Q: A tyrosine in one of the target's loops offers a binder both its ring and its backbone. What protein does it belong to, and what is the starting design?

A: The target is a LysR family transcriptional regulator from Sphingobium, possibly just one domain, and the binder is a nanobody, numbered sequentially. Every structure here, and every rise, fall or tie in binding, is computed rather than measured.

Q: These are the starting sequences.

Target: MQLLHDFRPNYFGDAMRKKVPEAPNPRPPIRQFNAGWLESFLKVAETRHFTQASEALGWHRSNVKRDIMALEKWLGRVLFYDHVSLRLTDDGKIFQSDAVKMLDLLKQSRAPIRTPAK

Nanobody: QVQLQESGGGLVQAGGSLRLSCAASGRTSSIKIVGWFRKAPGKEREFVAAILWSSGSTYYADSVKGRFAFSRDNAKNTVYLQMNSLKPEDTAVYYCVARSELGFGLVDENKYKYWGQGTQVTVSS

A model of the two together, with the target as the first chain:
């Protein structure tokens, strides 16, 4: 998470570190972040259709839209230009790459790490 | 209540530059996004650019990306649109717009509650 903030000059919080971010605006606390927002964002970015994303995730469309709006608010970024075309902004393209990495790390943390040797 | 006032429009030769200003007054603390739309004769209004007030992040229509630069002066509640390499197709009335909600719909004019009066930009060939 923190290693990602240096790639975005307007900060993705360094809550566990120094007081550097006397940023112009307060950022929402990390505890408000919901990993489910990443799943909704990534599926919408991949399918470019709310209905297809909703079906793939097994969630209602309204929940998918709400997740993305919450993510955008938490990030302080706009990820899509509009909800019809679902064309990514430049921030959306950058975050898409980051979101894949974050979700992969979460999945790895749930995988069995104990090998047969232990 | 937010009021927006544009300035800086005018006549310019193709390839030239122009800087638009938009001053915001009133309850400006509620503003989350400021943007520009334009209306050319015979065309629908179209999104030009937006800036997130909190982060300073900027977003552009494809037709202006690389030529226009959106910036803000927090101390003056003013935003600027620097327009470089102007083309005749940039001729339009430019509107400063603002909204108090984050989220989808940067290009959706109906999401913007506050509108300036517009300033004419004319690019001659």
């Amino acid at each position: 998470m923190q290693l990602l903030h240096d790639f975005r000059p307007n900060y993705f919080g360094d809550a566990m570190r120094k007081k550097v971010p006397e940023a112009p605006n307060p950022r929402p606390p990390i505890r408000q972040f919901n990993a489910g927002w990443l799943e909704s964002f990534l599926k919408v970015a991949e399918t470019r259709h709310f209905t297809q994303a909703s079906e793939a995730l097994g969630w209602h469309r309204s929940n998918v839209k709400r997740d993305i709006m919450a993510l955008e608010k938490w990030l302080g970024r706009v990820l899509f230009y509009d909800h019809v075309s679902l064309r990514l902004t430049d921030d959306g393209k950058i975050f898409q790459s980051d979101a894949v990495k974050m979700l992969d790390l979460l999945k790895q943390s749930r995988a069995p790490i104990r090998t047969p040797a232990k | 209540q937010v009021q927006l006032q544009e300035s800086g429009g005018g006549l310019v030769q193709a390839g030239g530059s122009l800087r638009l200003s938009c001053a915001a007054s009133g309850r400006t603390s509620s503003i989350k996004i400021v943007g520009w739309f334009r209306k050319a004769p015979g065309k629908e209004r179209e999104f030009v650019a937006a800036i997130l007030w909190s982060s300073g992040s900027t977003y552009y229509a494809d037709s202006v990306k690389g030529r226009f630069a959106f910036s803000r002066d927090n101390a003056k509640n003013t935003v600027y649109l620097q327009m470089n390499s102007l083309k005749p197709e940039d001729t339009a009335v430019y509107y400063c717009v603002a909204r108090s909600e984050l989220g989808f719909g940067l290009v959706d004019e109906n999401k913007y509650k506050y509108w300036g009066q517009g300033t004419q930009v004319t690019v001659s060939s």

Quick sanity check on G103D+G105N: predicted gain, loss, or wash?

A: A large loss. These CDR3 glycines only graze the target, G103 at E72 and G105 at Y81 and D82. The variant has no reliable pose, so contacts cannot explain the result, though the loop may need glycine's compactness or flexibility.

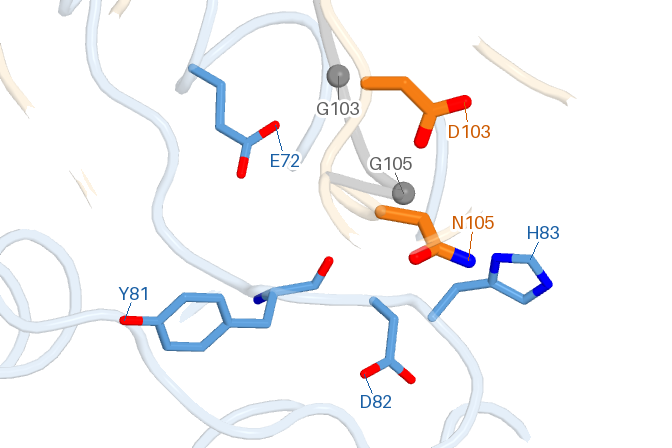
G103D+G105N overlaid on the earlier pose near target E72, Y81, D82 and H83, with old side chains gray, new ones orange and target residues blue. Each close-up shows one of several predicted models, with close polar atoms joined by dashes; the text counts only contacts that most of the models share.

Q: Give a verdict on S54D+L102F: is modelled binding tighter, looser, or the same?

A: Much tighter, and this becomes the incumbent, the best design so far. In CDR3, L102 meets only target K73, whereas phenylalanine spreads across E72, K73, G76 and R77. In CDR2, D54 hydrogen-bonds to target N25, as the serine's backbone does. The binder repositions, adding backbone hydrogen bonds from its F104 to target E72 and its G105 to target Y81. The broad ring plausibly helps, but the replacements come together.

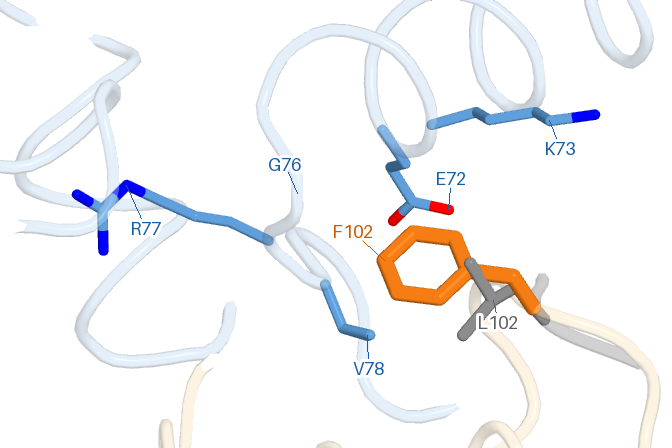
L102F beside target E72, K73, G76 and R77.

Q: Is F102P a predicted downgrade from the incumbent?

A: Yes, a large one. Proline keeps no lasting contact with the target, and the pose moves. This suggests the aromatic ring matters, though proline may also distort the loop.

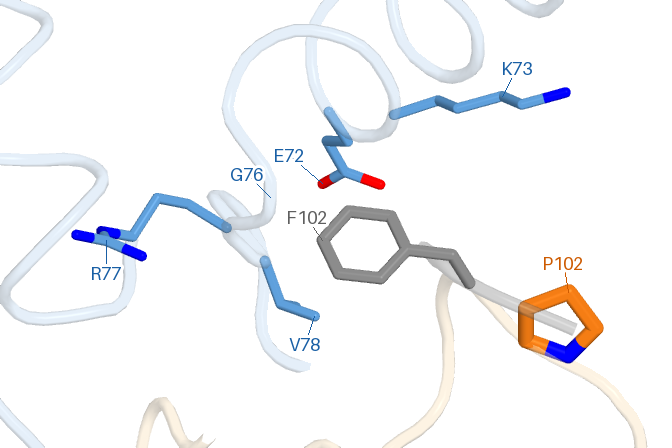
F102P beside target E72, K73, G76 and R77.

Q: And G103I: expected gain, loss, or wash?

A: A large loss. Glycine brushes target E72 and V78, while isoleucine merely brushes M69. The binder shifts, and both newly acquired backbone hydrogen bonds disappear. A branched side chain probably disturbs the loop's shape.

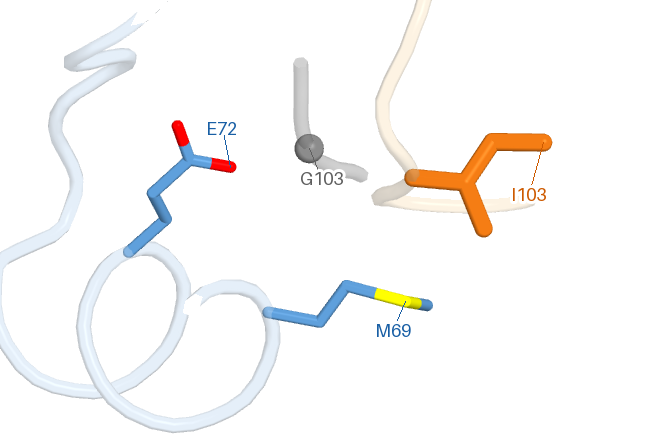
G103I near target M69 and E72.

Q: Does V107I model as tighter, looser, or the same?

A: About the same, so valine stays. Despite some repositioning, either CDR3 residue rests against target Y81 and D82 and pairs its backbone with Y81. The extra carbon finds no new partner.

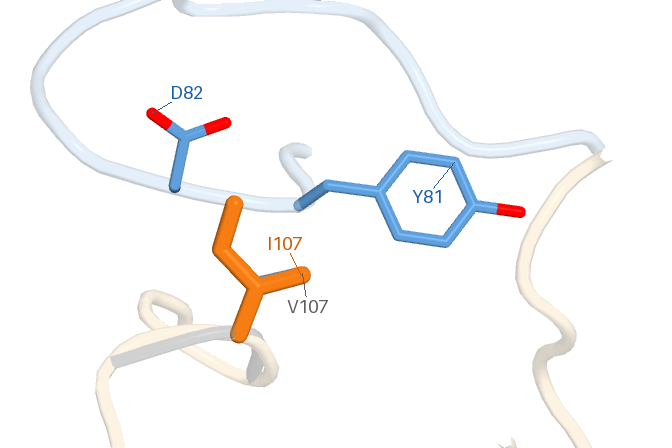
V107I at target Y81 and D82, with the old binder overlaid on the new pose.

Q: Should L52I+D108E count as a predicted downgrade?

A: No, essentially a lateral move, and neither is kept. In CDR2, L52 lies against target R77 and V78, while isoleucine only skims G76 and V78. In CDR3, D108 hardly reaches target D82 and H83, while glutamate hydrogen-bonds to H83 but brings its negative charge close to D82. Benefits and costs may cancel.

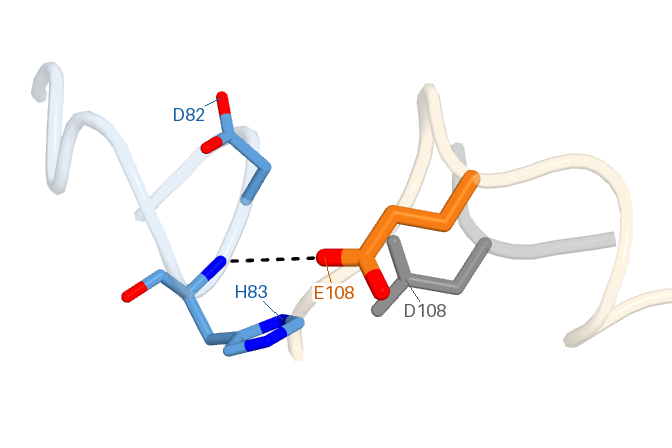
D108E beside target D82 and H83.

Q: Quick check on F104M: computed gain, loss, or wash?

A: A gain, and the new incumbent. Methionine keeps this CDR3 position's contacts with target F50, I68, F80 and H83, and its backbone bond to E72. It gives up packing with target K65 and E72, and binder D54 loses its bond to target N25 as the pose adjusts. The contacts do not explain the gain; perhaps a flexible chain fits this largely hydrophobic pocket more comfortably.

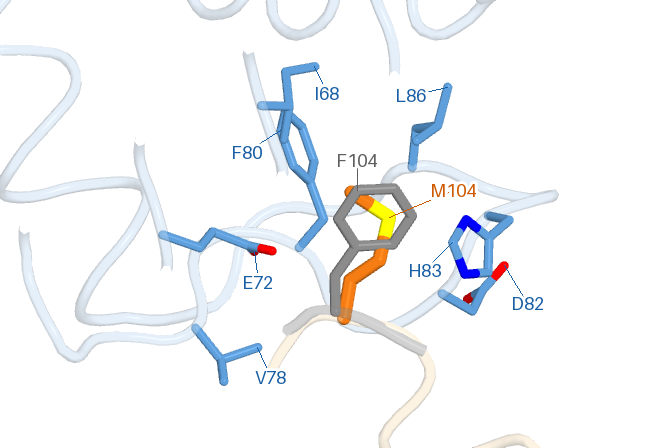
F104M among target I68, E72, F80 and H83.

Q: Your verdict on S57R: predicted tighter, looser, or the same?

A: Tighter, and it is carried forward. The CDR2 serine scarcely reaches target D91, but arginine forms a salt bridge with it and lies along target R77. Binder D54 also recovers its bond to target N25. The salt bridge seems to outweigh the positive charge of R77 nearby.

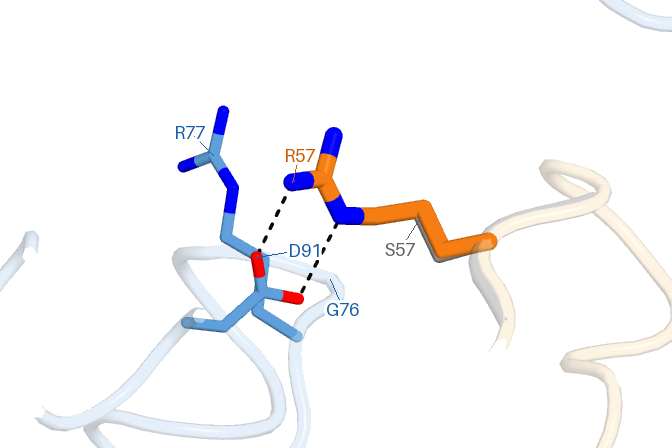
S57R near target R77 and D91, with the old binder overlaid on the new pose.

Q: Is R57D expected to be a downgrade?

A: Yes. Aspartate forfeits the salt bridge and the contact with target R77, and sets a negative charge beside target D91. That supports charge pairing as the reason for arginine's advantage.

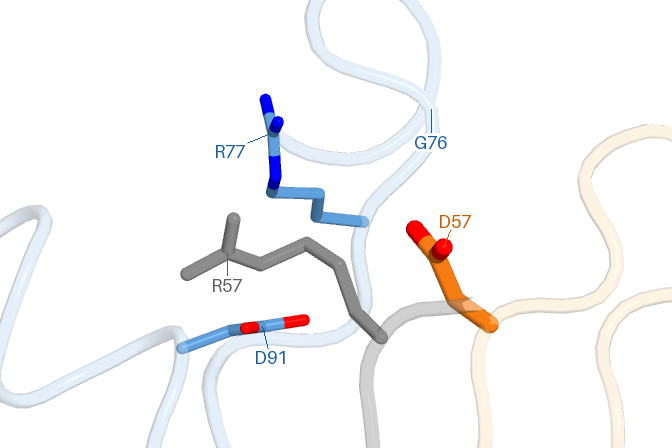
R57D near target R77 and D91.

Q: What about S29N: predicted gain, loss, or wash?

A: A wash, so serine remains. Neither residue at this CDR1 position consistently touches the target.

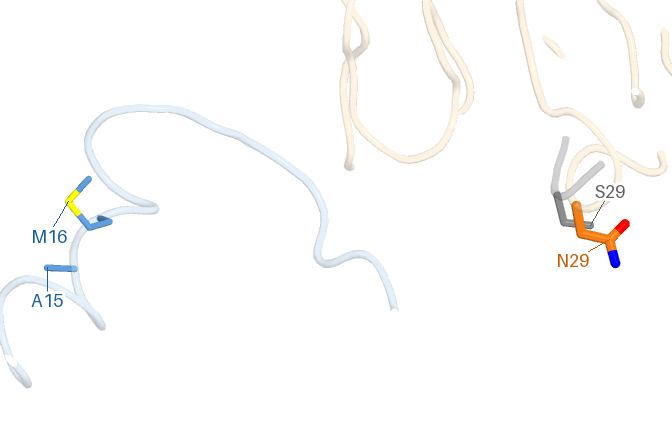
S29N with target A15 and M16.

Q: For D108N+N110G, is modelled binding tighter, looser, or the same?

A: Tighter, and both join the incumbent. D108 sits near target D82, acid beside acid. Neutral asparagine instead hydrogen-bonds to D82 and to the backbone of target H83. Binder G105 gains a backbone bond to target F80 and binder K111 meets H83, although the D54 bond and a salt bridge from binder D62 to target R87 go. Relieving repulsion is a plausible cause, but N110G, also in CDR3 and away from the target before and after, could contribute indirectly.

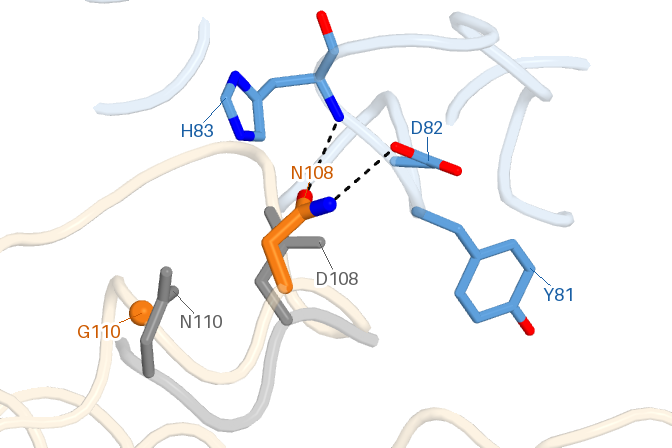
D108N+N110G near target Y81, D82 and H83.

Q: Would G105E be a predicted downgrade?

A: Yes, a large one. Glutamate hydrogen-bonds to target H83, but its backbone pairs with target Y81 instead of F80. Binder V107 loses its backbone bond to Y81, and binder N108 its bond to target D82. The new side chain apparently upsets the surrounding network.

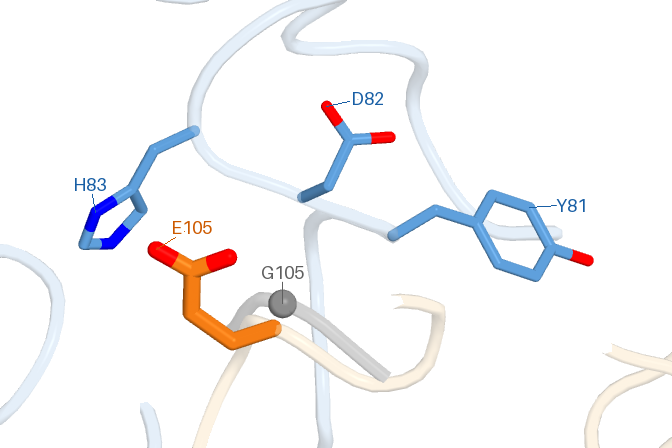
G105E beside target Y81, D82 and H83.

Q: Sanity check on F102L+M104F: expected gain, loss, or wash?

A: A large loss. Both restore starting residues. Leucine only grazes target K73, abandoning the patch the ring covers. F104 fills the pocket and adds contact with target M69 and E72, yet the binder moves, losing its bonds from G105 to target F80 and from N108 to target D82. Both reversals may cost something.

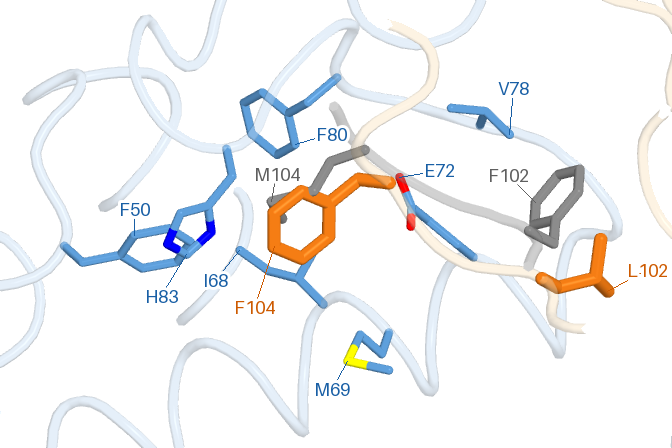
F102L+M104F with target F50, I68, M69, E72 and F80.

Q: A verdict on F102L+L106I: predicted tighter, looser, or the same?

A: Much looser. In CDR3, isoleucine preserves L106's contacts with target V78 and Y81, backbone bond included, while L102 retains only target K73. Framework F47 also parts from target Y81 as the binder resettles. Losing the ring is the likelier cause, though this pair cannot separate the two.

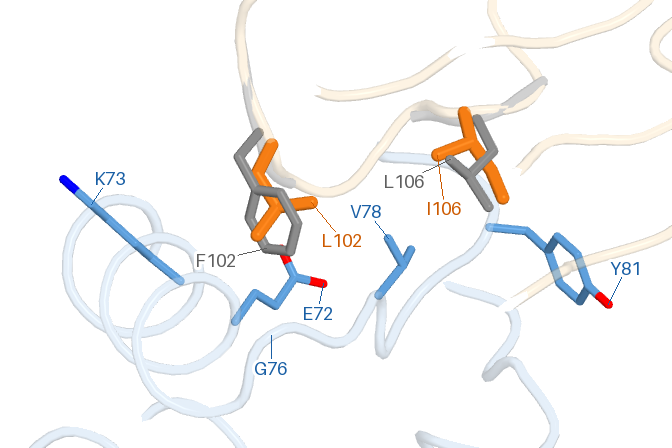
F102L+L106I near target K73, V78 and Y81, with the old binder overlaid on the new pose.

Q: Do the predictions make R57P+F102V a downgrade?

A: Yes, a large one. P57 has only glancing contact with target G76, R77 and D91, and no salt bridge. V102 leaves the ring's patch and just skims target M69. Binder N108 also lets go of target D82 and H83. Either replacement could be responsible.

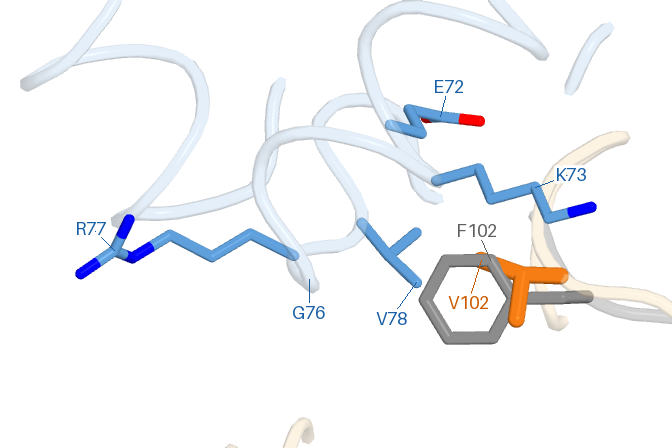
F102V beside target E72, K73, G76 and R77.

Q: And Y59Q: computed gain, loss, or wash?

A: A large loss. The CDR2 tyrosine lies across target V78, T89 and D91, hydrogen-bonding to D91 and the V78 backbone. Glutamine keeps T89 and the D91 bond and adds a bond to the backbone of target D90, but releases V78. The pose changes and several CDR3 hydrogen bonds vanish, suggesting that the tyrosine helps position the whole binder.

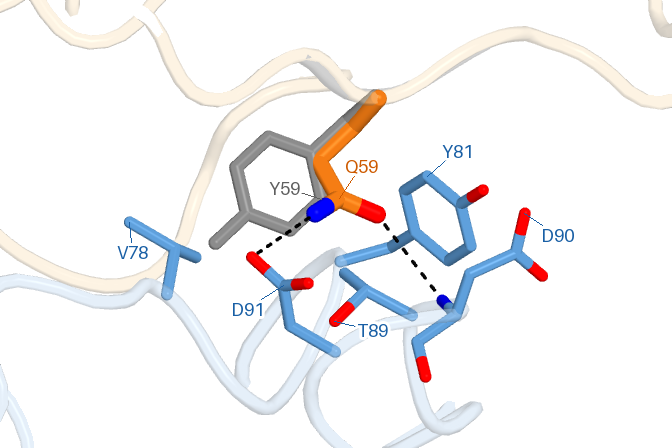
Y59Q among target V78, T89, D90 and D91, with the old binder overlaid on the new pose.

Q: Which design comes out best?

A: The one carrying S54D+S57R+L102F+F104M+D108N+N110G. It has a confidently modelled interface and is predicted to bind far better than the start.

Its sequence: QVQLQESGGGLVQAGGSLRLSCAASGRTSSIKIVGWFRKAPGKEREFVAAILWDSGRTYYADSVKGRFAFSRDNAKNTVYLQMNSLKPEDTAVYYCVARSEFGMGLVNEGKYKYWGQGTQVTVSS

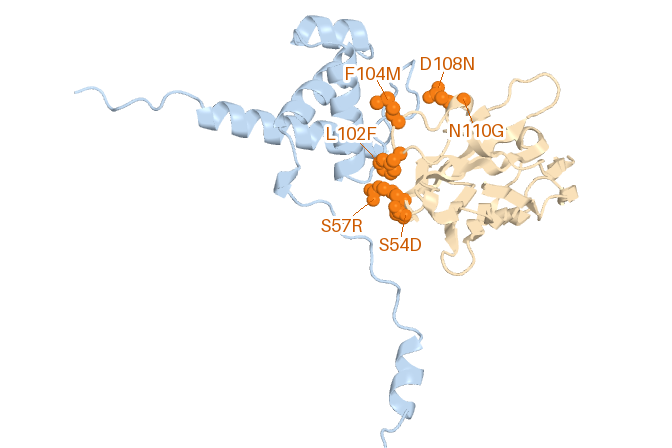
The final complex, with the target pale blue, the binder pale orange and side chains that differ from the start as orange spheres.

Q: What does this target want from a binder?

A: The predictions favor a CDR3 with an aromatic ring at 102 across target E72, K73, G76 and R77, and methionine over phenylalanine at 104, among target F50, I68, F80 and H83. Binder positions 105 to 107 pair backbones with target F80 and Y81, with aliphatic side chains at 106 and 107. Neutral asparagine at 108 appears to suit target D82 and H83, though it is only tried alongside N110G.

In CDR2, they favor arginine at 57 for target D91 and tyrosine at 59 to span target V78, T89 and D91. From the framework, F47 and Y60 meet target Y81, and the binder's K65 pairs with target D90.

They disfavor replacing the glycines at 103 and 105, giving up the rings at 59 and 102, and placing an acid beside target D91 or, less certainly, D82. An added hydrogen bond seems a poor trade when it disturbs the backbone pairing along the target's loop.